The target is a peptidase propeptide and YPEB domain-containing protein from Gammaproteobacteria.

Target sequence: MKKLIAISCITGLTLTSASAFADNISTEKTTLLVEQGIIMPLETLEEKALAIKPGQITDRDLEQDDGRYEYELDIRQEDGRKWDITLDASSGEAIKIELDD

Starting antibody Fv, numbered sequentially along each chain: VH: EVQLQQSGAELVKPGSSVKISCKTSGDTSTPYDMNWVKQSHGKSLEWIGNIFPFSGKARYNQKFKGKATLTVDKSSSTAYIQLNSLTSEDSAVYYCARAVWTPGGGGTWLFDYWGQGTTLTVSS VL: DIVMTQSPASLSASVGDTVTITCRASEFIRIPLTWYQQKQGGSPQLLVYAASNLADAVPSRFSGSGSGTQFSLKINRLQPEDFGTYYCQHYNFDRGAFGGGTKLEIK

Predicted starting complex, target first:
């Protein structure tokens, strides 16, 4: 299981130690993408995901795939079920909702 | 349609605490955060802070840290602000307002629905 | 912190007039500002968002413009229901700032 990576450092130094995804996006670039209206704020995307599957977000990652930004979330529910949710970061629409068990 | 209904006016003594509620009804399918805004008599609006209803994460204007505490009860769709150690300077109208993100045009937040306001009077 | 400087603080005008209210940000803002209308006794109501987009049911006599640090709200052919106080706002979910307001009064 991958460590939960919070986007918390604006220096770009702190993306290490977690499993890297291709095209990892720095905190600074994430801020710019939100300010330009290219993606929704990450906390807003998390609200959408939690409305779909209530629980605890245990992992989160912003990816770029072929010009599209995707926000990937792992959510653990109180009954122990784990969900993998991928949202289109620009529209907030769910691309994938999968039970991970 | 969305409606935000706040609890009624409060008349309290200095040093006490108060809790003001904001119940959301109607279509809540759009993700939002709930904001609290203070309007002192004859003065501009001051942003107090916000809270995300599903995660429960709250953020505060530095001026209001220690004064205000924001909470949410998801089961009743009700947000709360608690104000502590009240003084006459806390007398104001307090609004809840939801903020939604709209992409396009460079993206922006907008407070699309506001509560009716709750008048707090702290009498000496 | 960003400061929104709104002018004028008050304005007297007659029905039928055209008025302009301005708002200046203390620094360049990429997320455009929002305008609210507050009628006496009421809550603020969304009027214009993203500098120039009218909220639902807002009459076309309202228009917003501007970018960066300088923004304005124009009201053509004032109607009796337009009197009240107008606020500009910059909001980024972790902080926000309102202008000081413009009270628009009937002359």
């Amino acid at each position: 299981m991958k460590k939960l990576i919070a986007i918390s450092c604006i220096t770009g130094l702190t993306l290490t130690s977690a499993s890297a995804f291709a095209d990892n996006i720095s905190t600074e670039k994430t801020t710019l993408l939100v300010e330009q209206g290219i993606i929704m704020p990450l906390e807003t995307l998390e609200e959408k995901a939690l409305a779909i599957k209530p629980g605890q977000i245990t992992d989160r990652d912003l990816e770029q795939d072929d010009g599209r930004y995707e926000y990937e979330l792992d959510i653990r529910q109180e009954d122990g079920r784990k969900w993998d949710i991928t949202l289109d970061a620009s529209s907030g629409e769910a691309i994938k909702i999968e039970l991970d068990d | 349609e969305v409606q935000l209904q706040q609890s009624g006016a409060e008349l309290v003594k200095p040093g006490s605490s108060v809790k003001i509620s904001c119940k959301t009804s109607g279509d809540t399918s759009t993700p939002y955060d709930m904001n609290w805004v203070k309007q002192s008599h004859g003065k501009s609006l001051e942003w107090i802070g916000n809270i995300f209803p599903f995660s429960g994460k709250a953020r505060y204007n530095q001026k209001f840290k220690g004064k205000a505490t924001l909470t949410v009860d998801k089961s009743s769709s009700t947000a709360y602000i608690q104000l502590n150690s009240l003084t006459s300077e806390d007398s104001a109208v307090y609004y809840c307002a939801r903020a939604v993100w709209t992409p396009g045009g460079g993206g922006t937040w907008l407070f699309d629905y506001w509560g009716q306001g709750t008048t707090l009077t702290v009498s000496s | 912190d960003i400061v929104m400087t709104q002018s004028p603080a008050s304005l007297s005008a007659s029905v039928g007039d055209t008025v302009t209210i301005t708002c200046r940000a203390s620094e360049f803002i990429r997320i455009p500002l929002t305008w609210y209308q507050q009628k006496q006794g009421g809550s603020p109501q969304l009027l214009v968002y993203a500098a120039s987009n009218l909220a639902d049911a807002v009459p076309s006599r309202f228009s917003g413009s501007g970018s960066g640090t300088q923004f304005s709200l124009k009201i053509n052919r004032l109607q009796p229901e337009d009197f009240g106080t107008y606020y500009c706002q910059h909001y980024n979910f972790d902080r926000g700032a309102f202008g000081g307001g413009t009270k628009l009064e009937i002359k």

The structures and outcomes here are a model's predictions, plausible but never measured.

The first mutant makes two changes in heavy-chain CDR-H2, F52M and F54Y. In the starting design, which serves as the parent, F52 rests against target E43 and E47, while F54 covers target E47, L50 and A51 and hydrogen-bonds to E47 through its backbone. The mutant comes out behind in the prediction. Methionine keeps both partners, but tyrosine loses A51, and a salt bridge from heavy-chain K57 to target E46 disappears. The loop probably sits less snugly, though either change could be responsible.

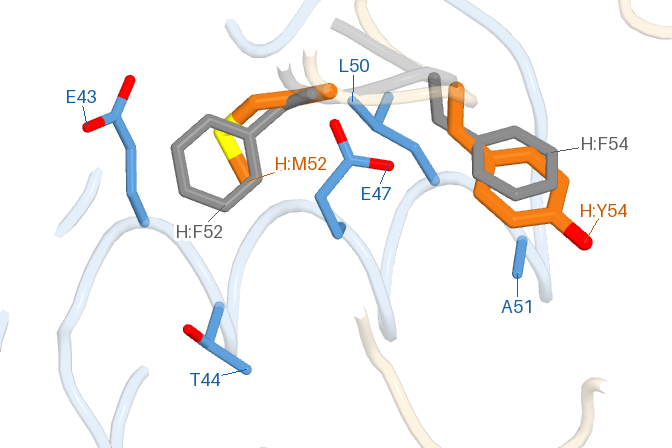
Heavy-chain F52M and F54Y near target E43, T44, E47, L50 and A51, with old side chains gray, new ones orange and target residues blue. Dashes in these pictures mark polar contacts in a single prediction; some don't hold up in repeat predictions, and the text doesn't count them.

Next, heavy-chain F52H replaces the ring on target E43 and E47, and light-chain R30K replaces a CDR-L1 arginine lying against target E35. In the prediction, this pair falls behind the parent. Histidine keeps both contacts and adds a hydrogen bond to E43, but lysine only grazes target L32 and E35. Conserving the positive charge apparently does not conserve arginine's fit.

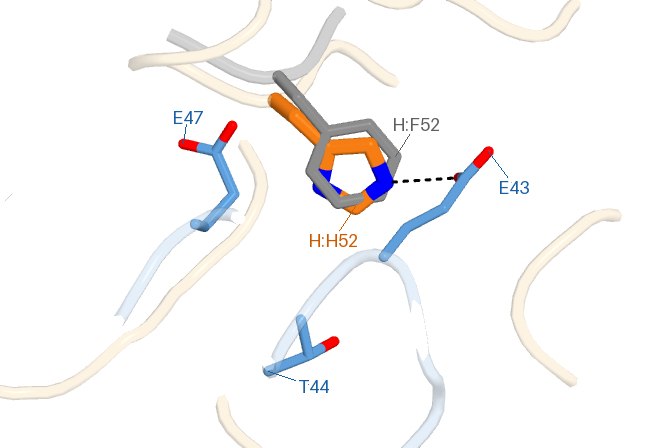
Heavy-chain F52H beside target E43, T44 and E47.

Heavy-chain F52I and F54K replace both rings along the target helix carrying E43, E47, L50 and A51. The mutant comes out far behind, and the model cannot place it with confidence. Lysine might seem suited to an acidic helix, but it lacks a broad nonpolar face, and isoleucine branches close to the backbone. Without reliable contacts, these remain guesses.

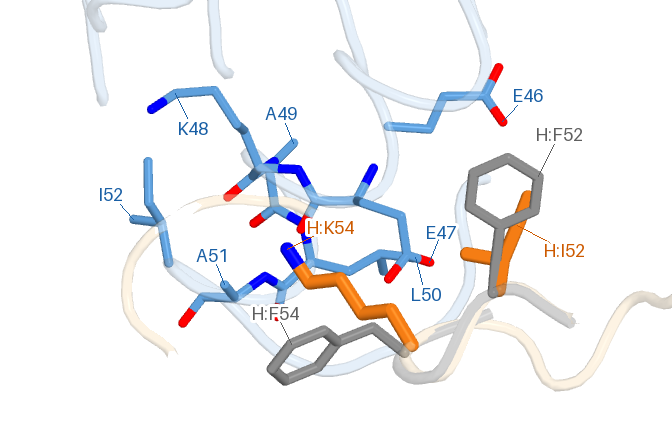
Heavy-chain F52I and F54K laid onto the parent's pose, with target residues E46 through I52.

Heavy-chain P31M and P103G exchange two prolines: P31 in CDR-H1 touches target T44 and K48, and P103 in CDR-H3 just brushes target G37. The prediction puts this mutant far behind. M31 keeps both partners and adds target M40, G103 skims target S90, and heavy-chain K57 loses its salt bridge to target E46. Proline restricts the backbone, so looser loops may cost more than the added contact returns.

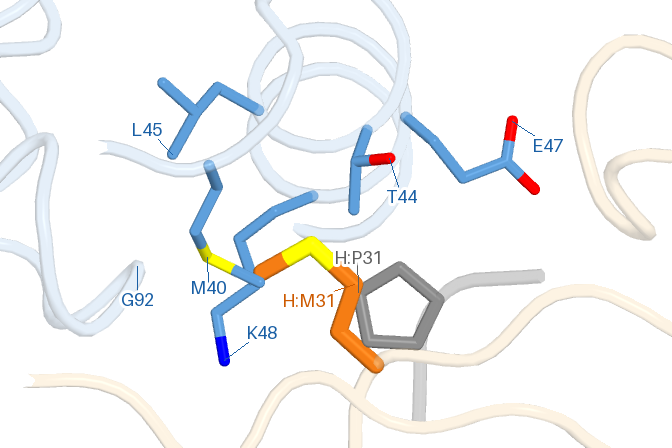
Heavy-chain P31M with target M40, T44, L45, E47, K48 and G92.

Heavy-chain M34I and light-chain D94L alter residues in CDR-H1 and CDR-L3 that have no lasting contact with the target. Together they come out behind. Neither new side chain settles on the target, although light-chain F93 picks up target P41. The contacts do not explain this result.

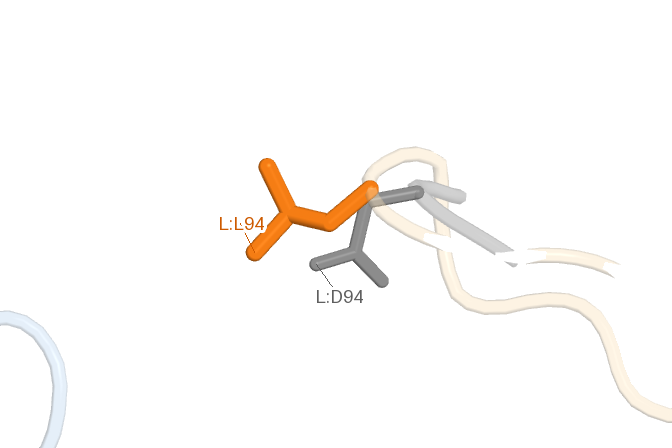
Light-chain D94L, with no target residue near enough to draw.

Heavy-chain P31N changes the proline on target T44 and K48, and heavy-chain F54W enlarges the ring on target E47, L50 and A51. This combination lands far behind in the prediction, with no dependable binding arrangement. Tryptophan could be too bulky here, or CDR-H1 could miss the stiffness of proline.

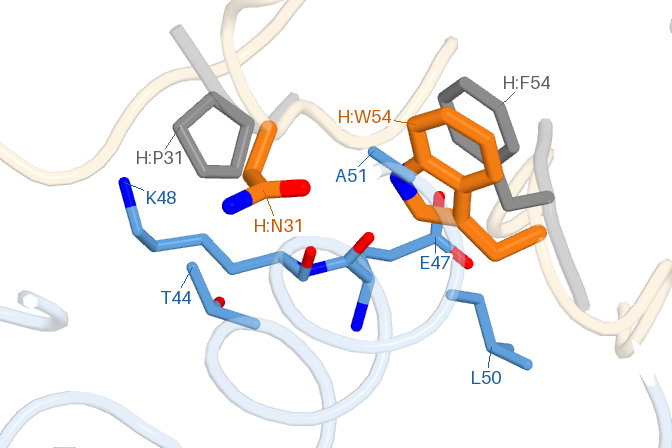
Heavy-chain P31N and F54W laid onto the parent's pose, near target T44, E47, K48, L50 and A51.

Light-chain F93Y and D94F are neighbors in CDR-L3, where F93 leans on target E43 and D94 has no steady partner. The mutant comes out ahead in the prediction and becomes the parent. Y93 hydrogen-bonds to E43 and lies against target V34 and P41, while F94 covers target T31, V34 and E35. The likely appeal is that tyrosine serves both a carboxylate and a nonpolar patch, and phenylalanine replaces a negative charge with a surface that reaches the helix, as leucine did not. The two changes cannot be credited separately.

The antibody also shifts. Heavy-chain P31 gains target E47, heavy-chain F52 gains target T44, and heavy-chain W101 hydrogen-bonds to the backbone of target S90. In exchange, heavy-chain F54 and S55 lose their backbone bonds to E47, and F54 leaves target A51.

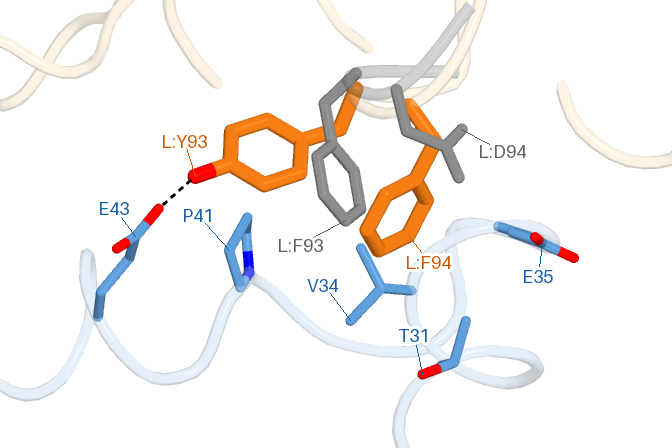
Light-chain F93Y and D94F with target T31, V34, E35, P41 and E43, the old binder laid onto the new pose.

On this parent, heavy-chain F54Y adds a hydroxyl to the ring on target E47 and L50, and heavy-chain R59K shortens a side chain salt-bridged to target E43. The pair trails far behind in the prediction. Y54 keeps its partners and regains the backbone bond to E47, but K59 no longer holds the target, and heavy-chain P31 loses E47. The missing salt bridge is a likely cause, since lysine has less reach than arginine and lacks its forked hydrogen-bonding tip.

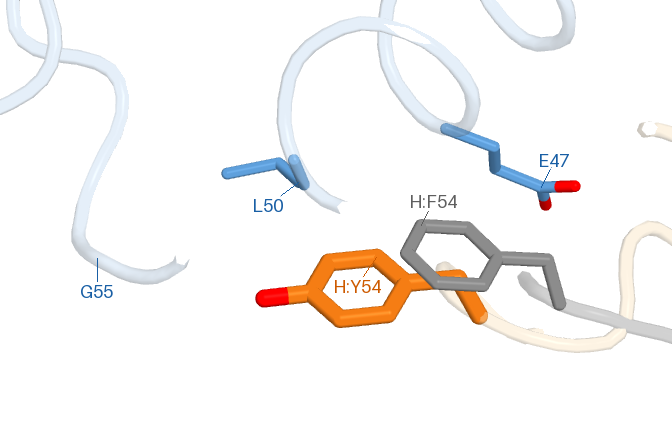
Heavy-chain F54Y beside target E47, L50 and G55.

Heavy-chain G107D alters a CDR-H3 glycine that grazes target G37, and light-chain Y93R replaces the tyrosine spanning target V34, P41 and E43. The mutant comes out far behind, and its placement is too uncertain to read contacts. Arginine could pair with E43 in principle, but may cover the nonpolar patch poorly. Aspartate may also crowd a loop that passes close to the target.

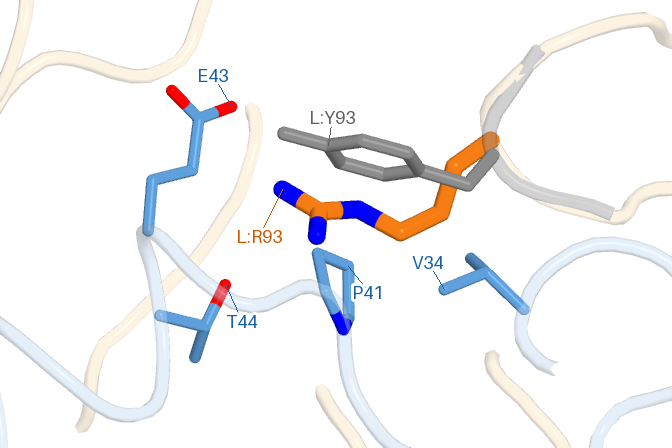
Light-chain Y93R laid onto the parent's pose, with target V34, P41, E43 and T44.

Heavy-chain F52H is now paired with heavy-chain W101L. F52 touches target E43, T44 and E47, while W101 in CDR-H3 lies across target G37, I39 and M40 and bonds to the S90 backbone. The prediction leaves this mutant far behind. In a shifted pose, H52 touches E43 and hydrogen-bonds to T44, L101 keeps only M40, and heavy-chain P103 loses target S91. Leucine has neither tryptophan's breadth nor its ring NH, which plausibly accounts for part of the loss.

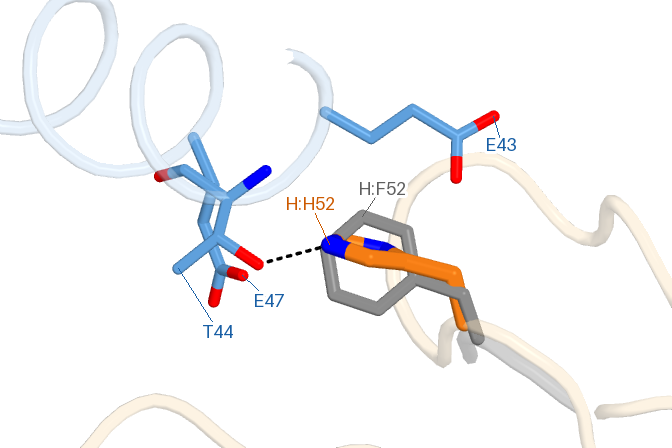
Heavy-chain F52H with target E43, T44 and E47.

Heavy-chain S55R and P103R introduce two arginines, where S55 lightly touches target E43 and P103 sits against target S91. This mutant comes out far behind the parent. R55 forms salt bridges with target E46 and E47 and reaches L50, but also approaches the positive target R60, and heavy-chain F54 loses L50. R103 finds no steady partner. Exposed salt bridges often contribute little, and here they may be outweighed by repulsion and lost packing.

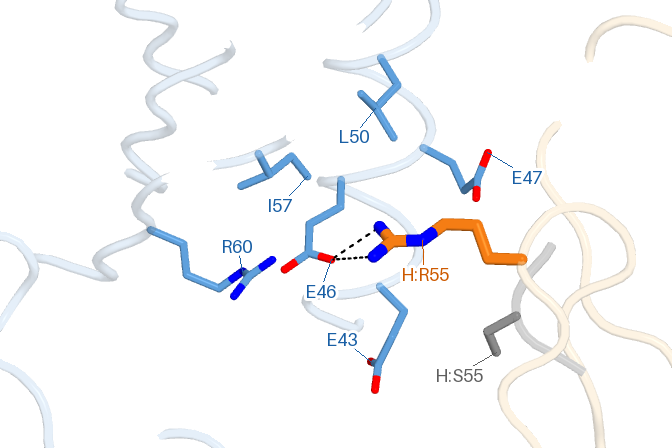
Heavy-chain S55R among target E43, E46, E47, L50, I57 and R60.

Heavy-chain F52S shrinks the residue on target E43, T44 and E47, and light-chain F94L shrinks the one on target T31, V34 and E35. In the prediction they come out behind. Serine makes only a hydrogen bond to E43, and leucine retains only E35. Both helices are left less covered, which one polar bond probably cannot offset.

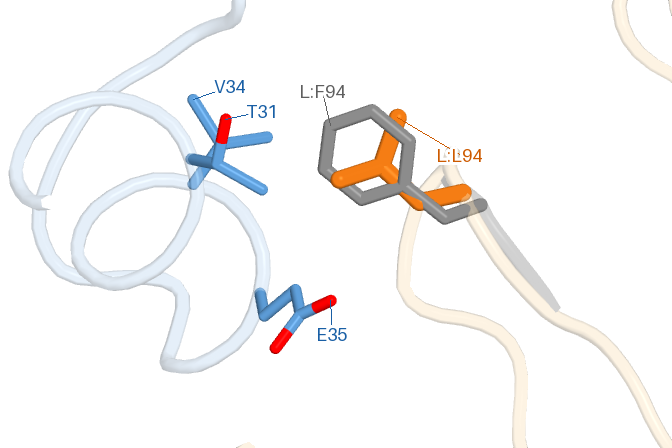
Light-chain F94L beside target T31, V34 and E35.

Heavy-chain W101I replaces the tryptophan on target G37, I39, M40 and S90, together with light-chain Y93R at the position facing target V34, P41 and E43. The mutant falls far behind, and the model finds no convincing pose. Each position has now lost its aromatic ring in two poorly faring mutants, suggesting that the rings matter, though neither has been changed alone.

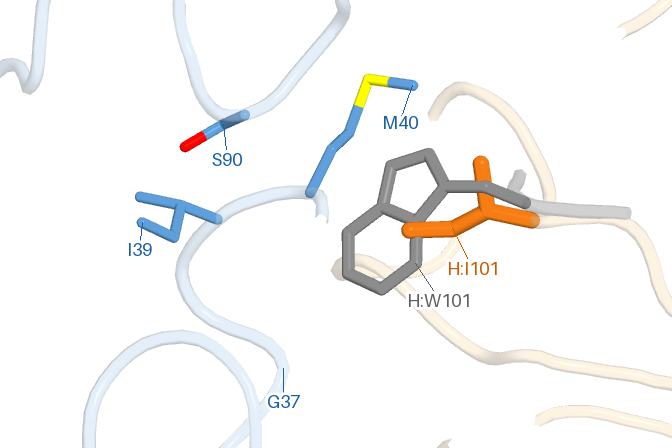
Heavy-chain W101I laid onto the parent's pose, with target G37, I39, M40 and S90.

Light-chain R30T and N92K come next. In the parent, R30 lies on target Q36 and I38 and bonds to the Q36 backbone, while N92 touches target E35. The prediction places the pair behind. K92 gains a salt bridge to E35, but T30 loses hold of the target. As the antibody shifts, heavy-chain F54 and S55 recover their backbone bonds to target E47, while heavy-chain P31, F52 and W101 lose target E47, T44 and G37, respectively. Threonine may be too short to steady this edge.

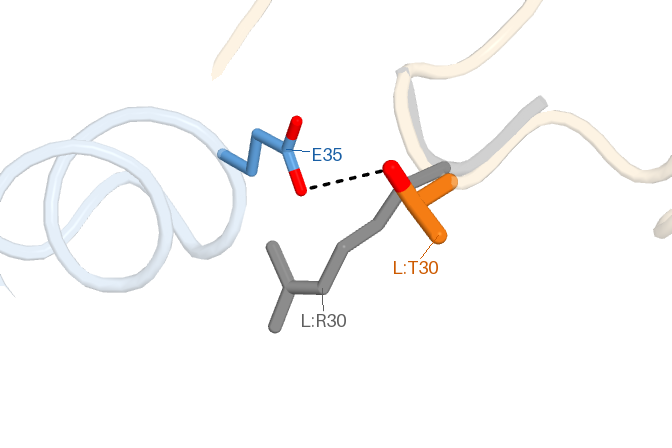
Light-chain R30T near target E35, the old binder laid onto the new pose.

Heavy-chain S55R, at the serine skimming target E43, is combined with light-chain Y93E, at the tyrosine that bonds to E43 and covers target V34 and P41. The result comes out behind in the prediction. R55 salt-bridges to target E43 and E46, but E93 gives up the tyrosine's contacts and sets a negative charge beside E43. The pose moves, and heavy-chain W101 and P103 lose target S90 and S91. Repulsion and an uncovered nonpolar patch are plausible costs.

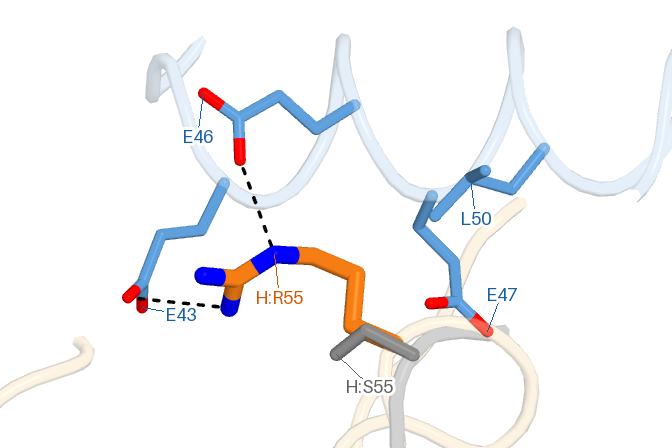
Heavy-chain S55R with target E43, E46, E47 and L50, the old binder laid onto the new pose.

Heavy-chain F52L changes the ring on target E43, T44 and E47, and light-chain R30H changes the arginine on target Q36 and I38. This mutant comes out ahead in the prediction, and both changes are carried forward. L52 keeps E43 and E47, and H30 rests on Q36 without the hydrogen bond. Heavy-chain P31 loses T44 and E47, but heavy-chain F54 and S55 regain their backbone bonds to E47, and the S55 hydroxyl bonds to it too. Leucine may let CDR-H2 settle around E47 while preserving nonpolar cover. Methionine and isoleucine appeared in less successful mutants, so the exact shape, the parent or the accompanying change presumably matters.

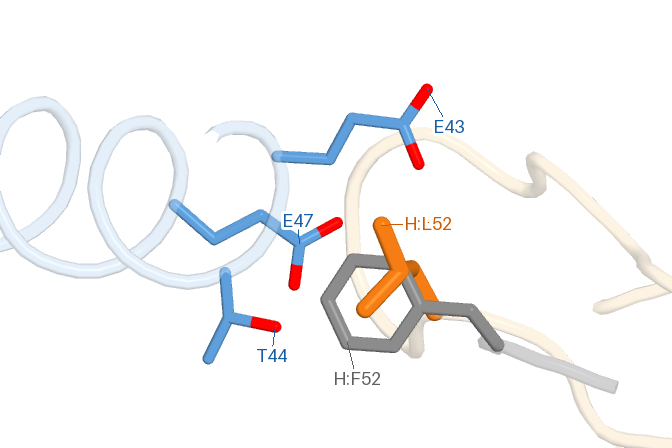
Heavy-chain F52L beside target E43, T44 and E47.

Light-chain I31T and F94L alter the isoleucine against target E35, Q36 and G37 and the phenylalanine against target T31, V34 and E35. Compared with the new parent, the mutant comes out far behind. Neither replacement keeps a steady contact, light-chain N92 loses E35, and heavy-chain L52 loses target E43. Heavy-chain F54 and W109 gain target A51 and T44, but this seems a poor trade for the light chain's hold around E35.

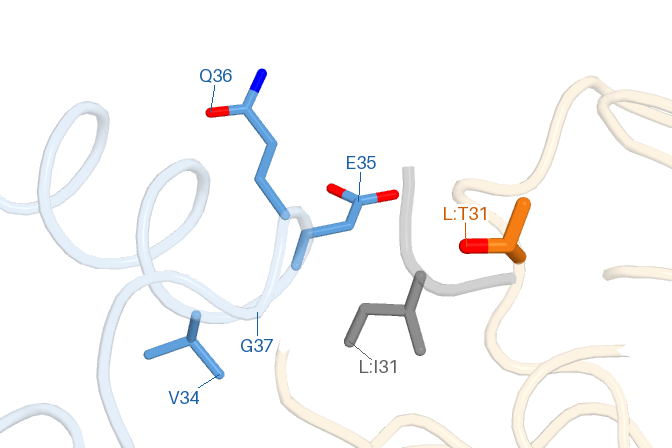
Light-chain I31T with target V34, E35, Q36 and G37.

The best design overall carries heavy-chain F52L and light-chain R30H, F93Y and D94F. It comes out far ahead of the start in the prediction, with moderate confidence in the modelled interface.

Final sequence: VH: EVQLQQSGAELVKPGSSVKISCKTSGDTSTPYDMNWVKQSHGKSLEWIGNILPFSGKARYNQKFKGKATLTVDKSSSTAYIQLNSLTSEDSAVYYCARAVWTPGGGGTWLFDYWGQGTTLTVSS VL: DIVMTQSPASLSASVGDTVTITCRASEFIHIPLTWYQQKQGGSPQLLVYAASNLADAVPSRFSGSGSGTQFSLKINRLQPEDFGTYYCQHYNYFRGAFGGGTKLEIK

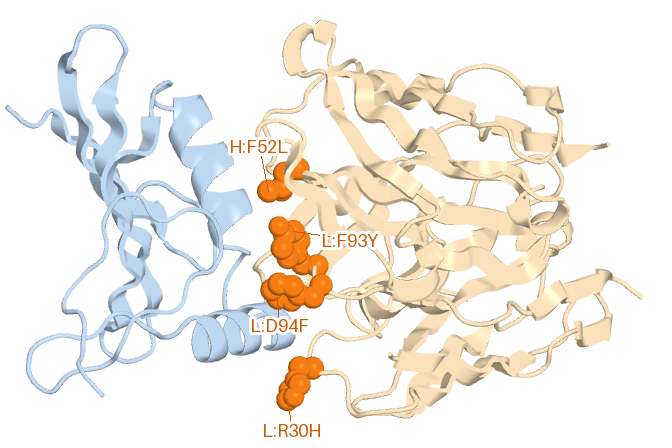
The final complex, with the target pale blue, the binder pale orange and side chains that differ from the start as orange spheres.

Against this target, the predictions favor broad side chains over the stretch from T31 to P41. On the light chain, that means phenylalanine at 94 against target T31, V34 and E35, isoleucine at 31 beside target E35 to G37, and tyrosine at 93 to cover target V34 and P41 while bonding to E43. Light-chain H30 suffices at target Q36. In the heavy chain, W101 spans target G37, I39 and M40 and bonds to S90, W109 covers target P41, and G107 pairs backbone to backbone with target G37.

Along the target's acidic E43 to E47 helix, the predictions favor close fit and hydrogen bonds: heavy-chain leucine at 52, phenylalanine at 54 and serine at 55. They also support retaining heavy-chain P31, R59 and P103. Mutants that shrink the rings at heavy-chain 101 or light-chain 94, put a charge at light-chain 93, or add positive residues opposite the glutamates all come out behind, even when new salt bridges form. Because every mutant carries two changes, each preference at a single position remains an inference.